# Mutating a nanobody against SdhE

The target is FAD assembly factor SdhE from Deferribacterales.

Target sequence: MQNDPRYKKTIFLCARRAMLENELVLKKFALEYVPKHYSLDDLDDFNLFLEKIYDNDLYEVVMGLKPAESFADKYNIRFLKDIEQYASDARKLGRKLIEIYEDER

Starting nanobody, numbered sequentially: QVQLQESGGGLVQAGGSLRLSCAASGRTFGIFAMGWFRQAPGKEREFVTAINLIFGFTNYADSVKGRFTISRDNAKNTAYLQMNSLKPEDTAVYYCAGGRTLSSIRSDDGVYWGQGTQVTVSS

The two are predicted to dock like this:
Amino acid sequence: MQNDPRYKKTIFLCARRAMLENELVLKKFALEYVPKHYSLDDLDDFNLFLEKIYDNDLYEVVMGLKPAESFADKYNIRFLKDIEQYASDARKLGRKLIEIYEDER
Amino acid sequence: QVQLQESGGGLVQAGGSLRLSCAASGRTFGIFAMGWFRQAPGKEREFVTAINLIFGFTNYADSVKGRFTISRDNAKNTAYLQMNSLKPEDTAVYYCAGGRTLSSIRSDDGVYWGQGTQVTVSS
């Protein structure tokens, strides 16, 4: 997966966020969750999702302000729900997850 | 509506440490990030650091990386700035800031400000 052009595009699209919180969450999601749960074929659909989603909408889901389900008429909700759960797990893990990210810097 | 109260400033010798606090009170809904700016005499106000209050993500200016650490205590609605290895160049009025996102704080967009606390580092 690391060298596949579709995955390289995923990394690029995750890094192109106006909001730092979105960038930070999506970078970790792309590094940790995507290789374990998405096939290479899923990446074509995921990359389209990343191109379409507005940063304000993503922020509200990532921060737990709105459920992913509230955007079902706009976006591929499978990917948004996966991001929602990942972000929720990161918030529940708190300092431990943050310490892991800071050590990797 | 929103009040940000800084504390912990003062005079310290080069190489020393200080810890700043910023307590948020009032209508704090919509504040999801807090941070610090500083302004030295004759200079423009500059970004120092910020933290997302929900995730704990941090962002640091290059000039303070490795020396300053921002943290939070959400139960007290308080952000802390631990400043170590202080240099005379760190002398400034330090302002607490609150905002919706880390990016909005860094760009000074929709930001609430504290009154400032003086930090003076003697050589």

Every structure and outcome here is a computer prediction of binding, not a measurement.

## 1. Position 55

What happens on changing the nanobody's phenylalanine 55 to leucine, in CDR2?

Result: The mutant ranks far higher and becomes the working design. Leucine keeps the ring's contacts with target Val62, Met63 and Arg91, trading Val25, Ala87 and Ala90 for Glu21. The pose shifts, and binder Asn52 gains a hydrogen bond to target Tyr59. A smaller hydrophobic side chain may let the loop seat better.

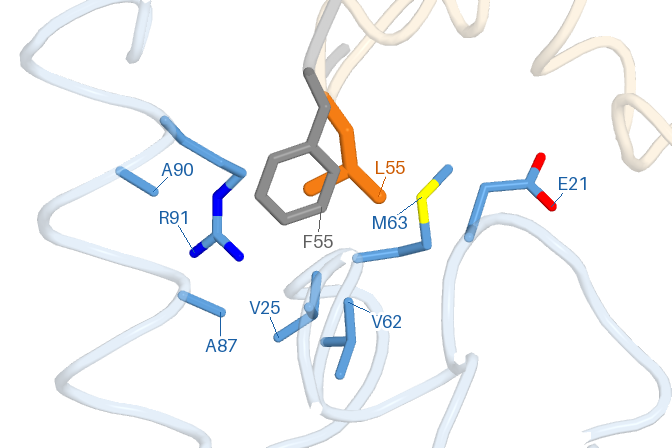
Phenylalanine 55 (old, gray) to leucine (new, orange), with target Glu21, Val62, Met63 and Arg91 in blue. Each close-up shows one of several predicted models, with close polar atoms joined by dashes; some don't hold up in repeat predictions, and the text doesn't count them.

## 2. Positions 100 and 103

How does CDR3 respond to arginine 100 to tyrosine with serine 103 to threonine?

Result: The pair is predicted to be helpful and is carried forward. Tyr100 gives up arginine's hydrogen bond to target Asn56 but keeps its packing and backbone hydrogen bond with target Tyr59. Thr103 hydrogen-bonds to the target's Leu20 backbone, which serine was only grazing. Either mutation could be responsible.

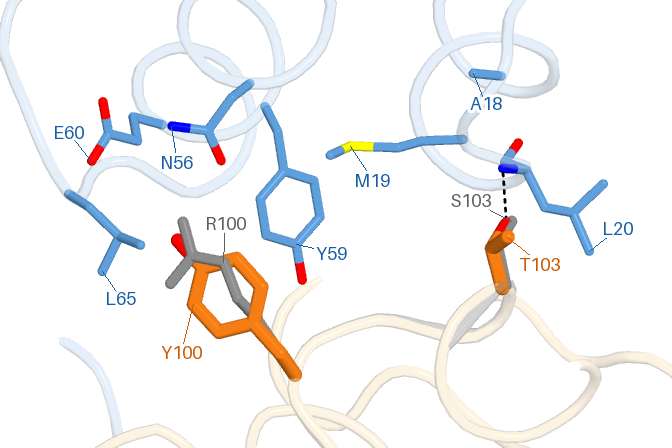
Arginine 100 to tyrosine and serine 103 to threonine, with target Leu20, Asn56 and Tyr59.

## 3. Position 103

What about threonine 103 to tyrosine?

Result: This ranks far lower and is dropped. The bond to the target's Leu20 backbone disappears, the pose moves, and tyrosine only brushes target Ala18. Both side chains carry a hydroxyl, but tyrosine's probably sits too far out to serve.

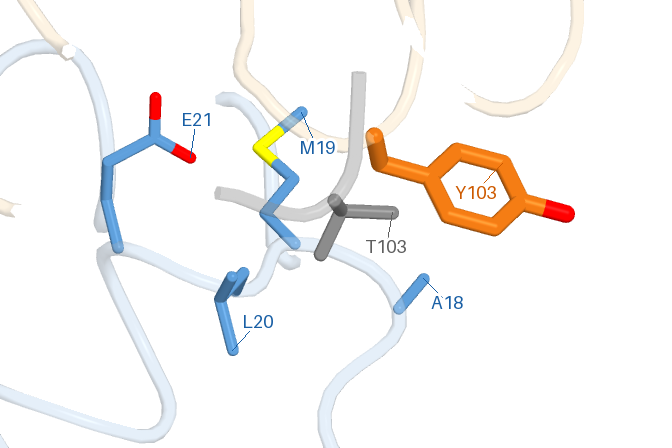
Threonine 103 to tyrosine, with target Ala18 and Leu20.

## 4. Positions 32 and 54

What follows from phenylalanine 32 to tyrosine in CDR1 and isoleucine 54 to valine in CDR2?

Result: Together they are predicted to be harmless, but bring no gain and are not kept. In a shifted pose, Tyr32 holds target Met63 and Leu65 but loses target Tyr101, while Val54 holds Met63 and Arg91 but loses Ile98. Preserving the shared Met63 contact may be what counts.

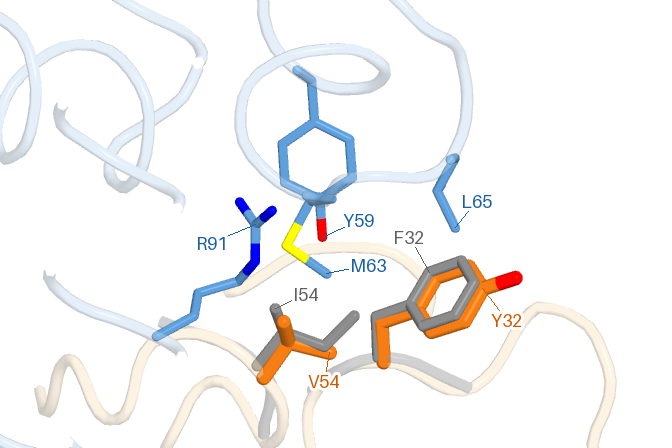
Phenylalanine 32 to tyrosine and isoleucine 54 to valine, with target Met63, Leu65 and Arg91.

## 5. Positions 53 and 59

How does CDR2 take leucine 53 to glycine with asparagine 59 to leucine?

Result: The mutant ranks about level, so the working design stands. The pose shifts and position 53 loses a faint touch on target Leu97. Binder Leu59 lies against target Leu20, as asparagine did. Neither original side chain appears essential.

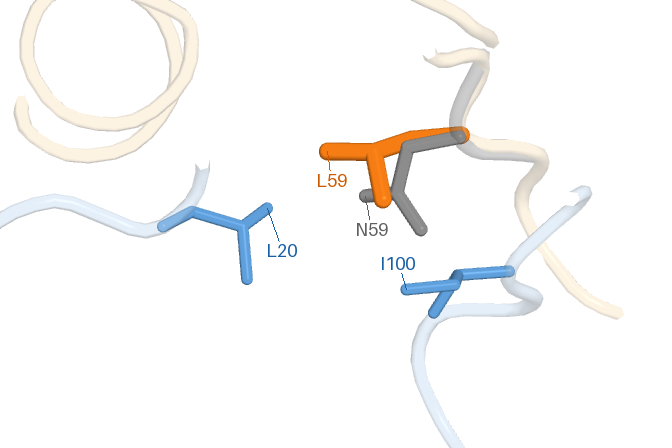
Asparagine 59 to leucine, with target Leu20.

## 6. Positions 32, 101 and 106

What if phenylalanine 32 to tyrosine accompanies two CDR3 mutations, threonine 101 to serine and arginine 106 to isoleucine?

Result: The trio ranks higher and becomes the working design. Tyr32 again rests on target Met63 and Leu65, and Ser101 keeps threonine's contact with target Tyr59. Ile106 grazes target Leu20, where arginine had no steady partner, and binder Tyr100 now reaches target Met19. Extra hydrophobic contact may explain the gain, though no single mutation can be credited.

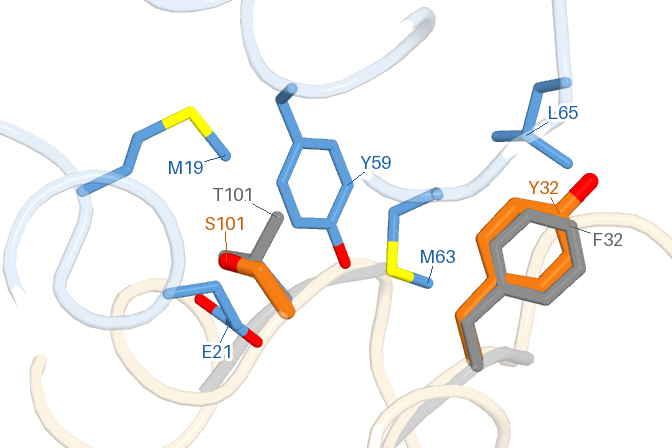
Phenylalanine 32 to tyrosine and threonine 101 to serine, with target Tyr59, Met63 and Leu65.

## 7. Positions 52 and 55

What comes of asparagine 52 to tryptophan and leucine 55 to serine?

Result: The pair is predicted to be very harmful and is discarded. No reliable binding pose emerges. Tryptophan likely cannot reproduce Asn52's hydrogen bonds to target Glu21 and Tyr59, and serine offers little to replace leucine's packing on Val62 and Met63. Either loss might suffice.

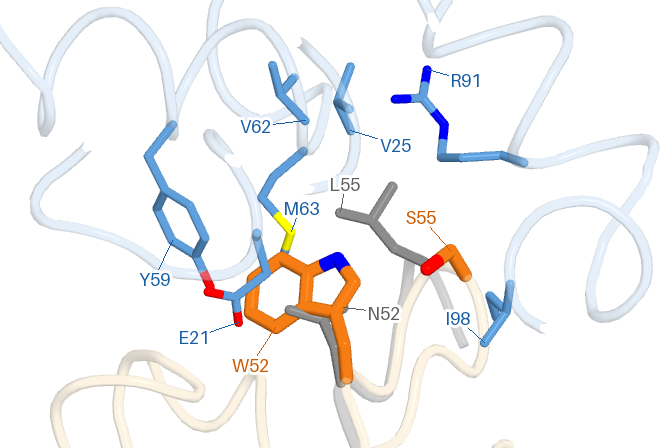
Asparagine 52 to tryptophan and leucine 55 to serine, with target Glu21, Tyr59, Val62 and Met63.

## 8. Positions 56, 57 and 103

How do glycine 56 to alanine, phenylalanine 57 to tyrosine and threonine 103 to lysine fare together?

Result: They rank far lower and are not kept. The mutant cannot be placed on the target with confidence. Previously, Gly56 skimmed target Ile98, Phe57 lay against Glu21, Leu24 and Val25, and Thr103 bonded to the Leu20 backbone. Long lysine is a plausible culprit, given tyrosine's showing at 103, but is not tested alone.

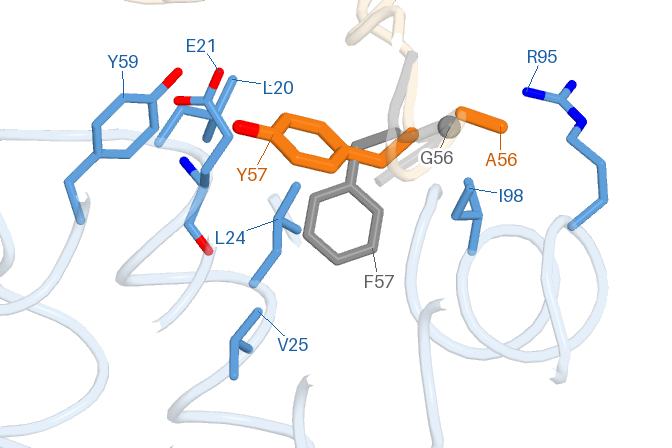
Glycine 56 to alanine and phenylalanine 57 to tyrosine, with target Glu21, Leu24, Val25 and Ile98.

## 9. Positions 52 and 100

What is the effect of asparagine 52 to histidine with tyrosine 100 to glycine?

Result: A large drop in rank leaves the working design unchanged. His52 still hydrogen-bonds to target Tyr59 but no longer to Glu21. Gly100 keeps the backbone bond to Tyr59 but has no side chain to cover it or Met19. Both losses may contribute.

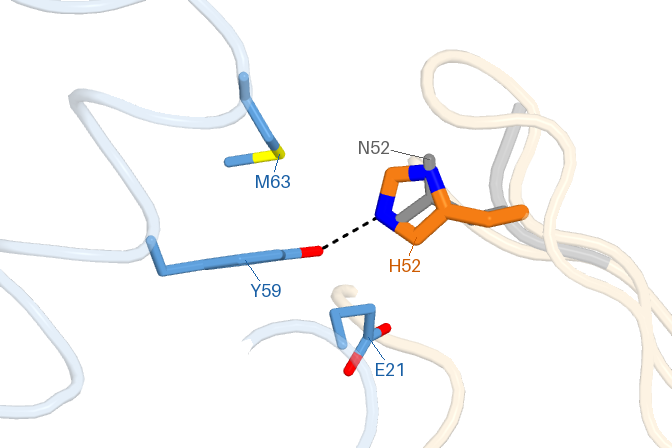
Asparagine 52 to histidine, with target Glu21, Tyr59 and Met63.

## 10. Positions 100 and 106

And tyrosine 100 to proline with isoleucine 106 to arginine?

Result: This pair is predicted to be strongly harmful and is set aside. Pro100 retains the backbone bond to target Tyr59 without packing on it or Met19, and Arg106 loses the light touch on target Leu20. As with glycine, the backbone bond alone seems insufficient, although both mutants carry a second mutation.

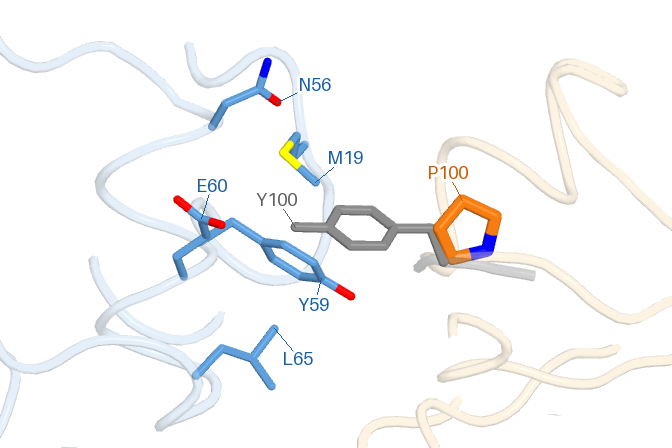
Tyrosine 100 to proline, with target Met19 and Tyr59.

## 11. Position 54

What does isoleucine 54 to tryptophan do?

Result: It ranks lower, so isoleucine stays. Both residues contact target Met63, and the contacts do not explain the decline. The large ring may be awkward to accommodate while gaining no new partner.

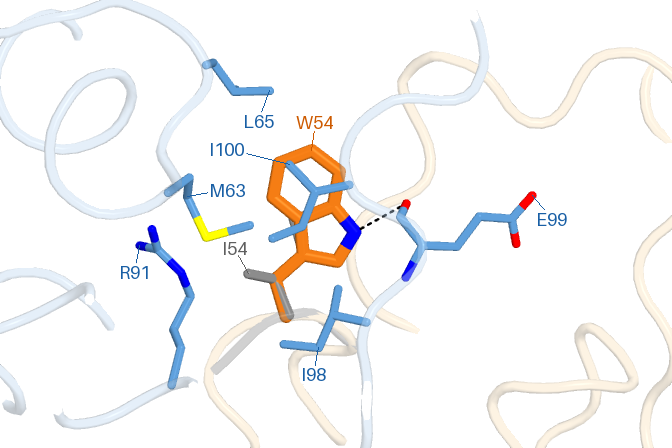
Isoleucine 54 to tryptophan, with target Met63, Leu65 and Arg91.

## 12. Position 103

How does threonine 103 to proline compare?

Result: Proline is predicted to be very harmful and is rejected. No dependable pose is found. With neither a hydroxyl nor a backbone NH, proline cannot donate a hydrogen bond to the target's Leu20 backbone, and it may also distort CDR3.

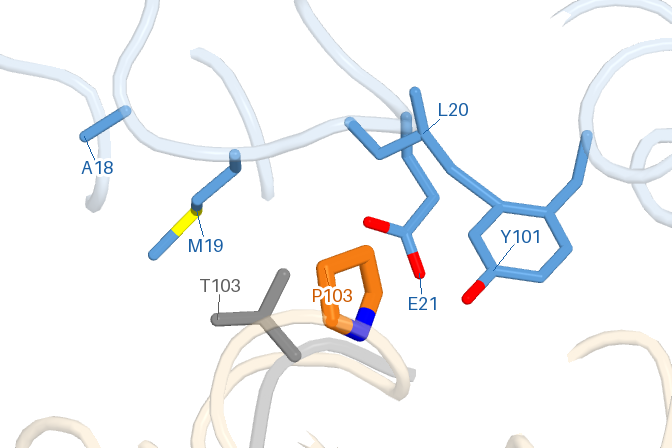
Threonine 103 to proline, with target Ala18, Met19 and Leu20.

## 13. Positions 54, 57 and 102

What results from isoleucine 54 to lysine, phenylalanine 57 to tryptophan and, in CDR3, leucine 102 to phenylalanine?

Result: The mutant ranks far lower and goes no further. Lys54 adds target Leu65 to its Met63 contact, and Phe102 preserves leucine's contacts with target Leu20 and Glu21. Trp57 leaves Glu21 and Leu24, reaching target Leu97 and hydrogen-bonding to the Arg95 backbone. The pose shifts and binder Asn52 stops packing on Glu21, so the added bulk may pull CDR2 out of place.

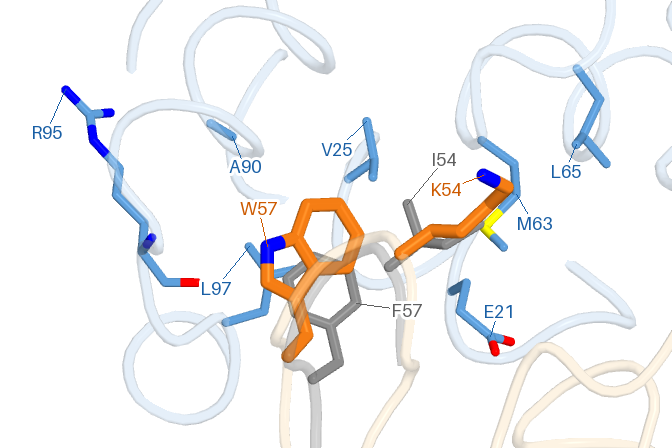
Isoleucine 54 to lysine and phenylalanine 57 to tryptophan, with target Met63, Leu65, Arg95 and Leu97.

## 14. Position 102

Where does leucine 102 to glutamine rank?

Result: It ranks lower, and leucine is retained. Glutamine keeps the packing and backbone hydrogen bond with target Glu21 but loses target Leu20, while binder Tyr100 loses target Met19. A polar amide is probably a poor partner for this hydrophobic patch.

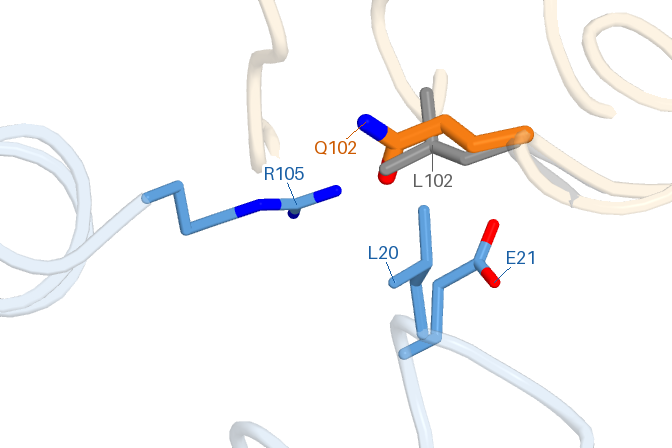
Leucine 102 to glutamine, with target Leu20 and Glu21.

## 15. Position 56

What about glycine 56 to aspartate, in CDR2?

Result: The mutation is predicted to be harmless, though without benefit, and is not adopted. Glycine only skims target Ile98, and aspartate has no lasting contact. The new charge presumably faces solvent.

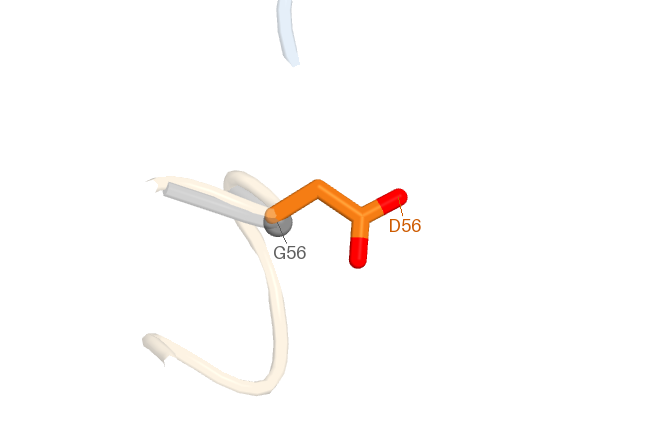
Glycine 56 to aspartate, with no target residue near enough to draw.

## 16. Position 57

How does phenylalanine 57 to tryptophan fare alone?

Result: It is predicted to be harmful, so Phe57 remains. Tryptophan keeps target Glu21, Leu24 and Val25 and adds Leu97 and Ile98, but binder Asn52 again loses its packing on Glu21. Disturbing that neighbor may cost more than the extra contacts return.

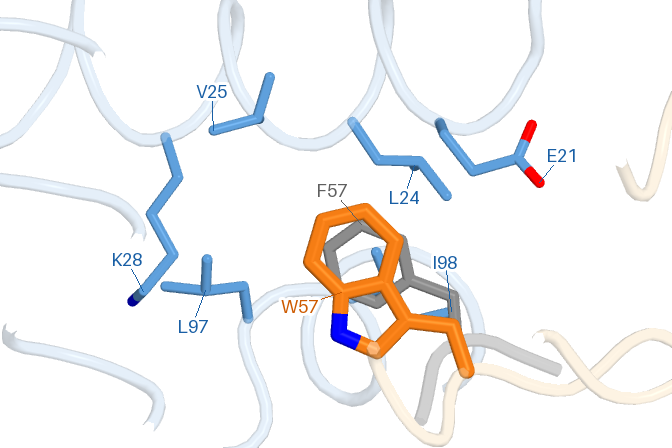
Phenylalanine 57 to tryptophan, with target Glu21, Leu24, Val25, Leu97 and Ile98.

## 17. Position 102

What happens with leucine 102 to arginine?

Result: The mutant ranks far lower and is discarded. It has no convincing pose. Although target Glu21 offers an opposite charge, leucine meets it through packing and a backbone bond, while also covering target Leu20. As with glutamine, a polar side chain seems ill suited here.

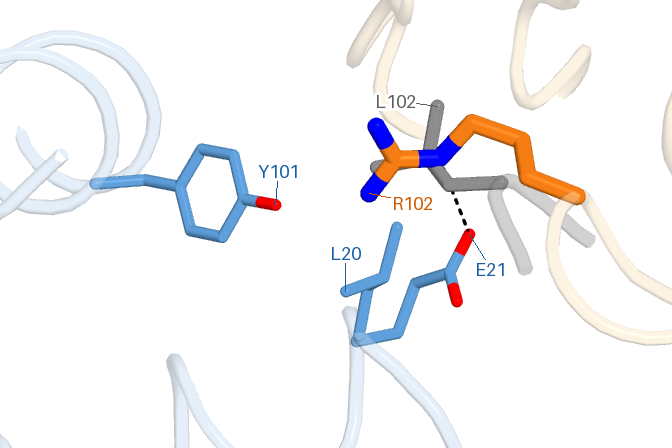
Leucine 102 to arginine, with target Leu20 and Glu21.

## 18. Positions 54 and 103

What follows from isoleucine 54 to serine with threonine 103 to serine?

Result: The pair is predicted to be very harmful and is not kept. Ser54 still touches target Met63, and Ser103 hydrogen-bonds to the target backbone at both Ala18 and Leu20, so the contacts give no clear explanation. Losing nonpolar bulk at either position could matter.

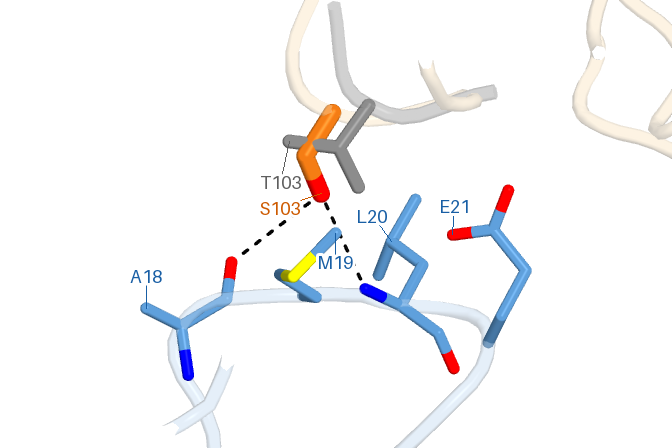
Threonine 103 to serine, with target Ala18 and Leu20.

## 19. Position 57

How does phenylalanine 57 to leucine compare?

Result: It ranks about the same, and the working design stands. Leucine holds target Glu21 and Leu24 while letting go of Val25. A medium hydrophobic side chain appears sufficient.

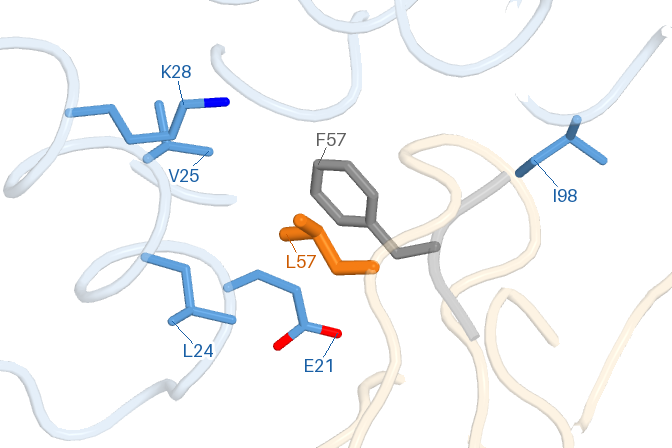
Phenylalanine 57 to leucine, with target Glu21, Leu24 and Val25.

## What this target wants

The best design is mutant 6, which has a confidently predicted interface and ranks far above the start. It carries Tyr32, Leu55, Tyr100, Ser101, Thr103 and Ile106.

Final sequence: QVQLQESGGGLVQAGGSLRLSCAASGRTFGIYAMGWFRQAPGKEREFVTAINLILGFTNYADSVKGRFTISRDNAKNTAYLQMNSLKPEDTAVYYCAGGYSLTSIISDDGVYWGQGTQVTVSS

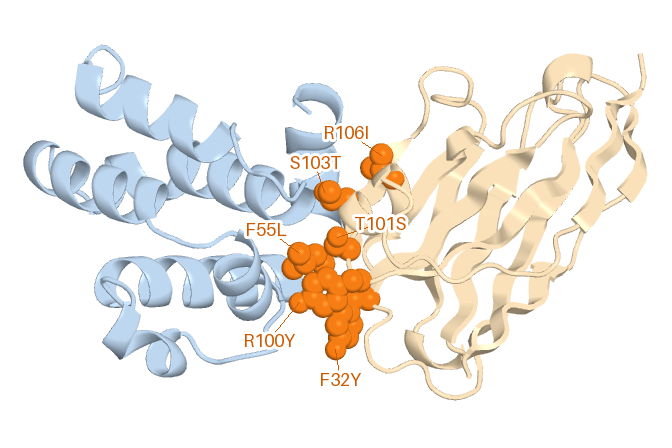
The final complex, with the target pale blue, the binder pale orange and side chains changed from the start as orange spheres.

The predictions favor moderately sized hydrophobic side chains in CDR2: leucine at 55 against target Val62 and Met63, isoleucine or perhaps valine at 54, and phenylalanine or leucine at 57 against target Leu24. Beside them, binder Asn52 hydrogen-bonds to target Glu21 and Tyr59, while an aromatic ring at 32 in CDR1 covers target Met63 and Leu65.

In CDR3, they favor tyrosine at 100 over target Met19 and Tyr59, leucine at 102 against target Leu20 and Glu21, and threonine at 103 bonded to the Leu20 backbone. Binder positions 53, 56 and 59 appear more forgiving.

They disfavor tryptophan at 54 or 57, glutamine or arginine at 102, and tyrosine or proline at 103. Replacing Asn52 or stripping the ring from 100 also looks costly, though that evidence comes only from combined mutations.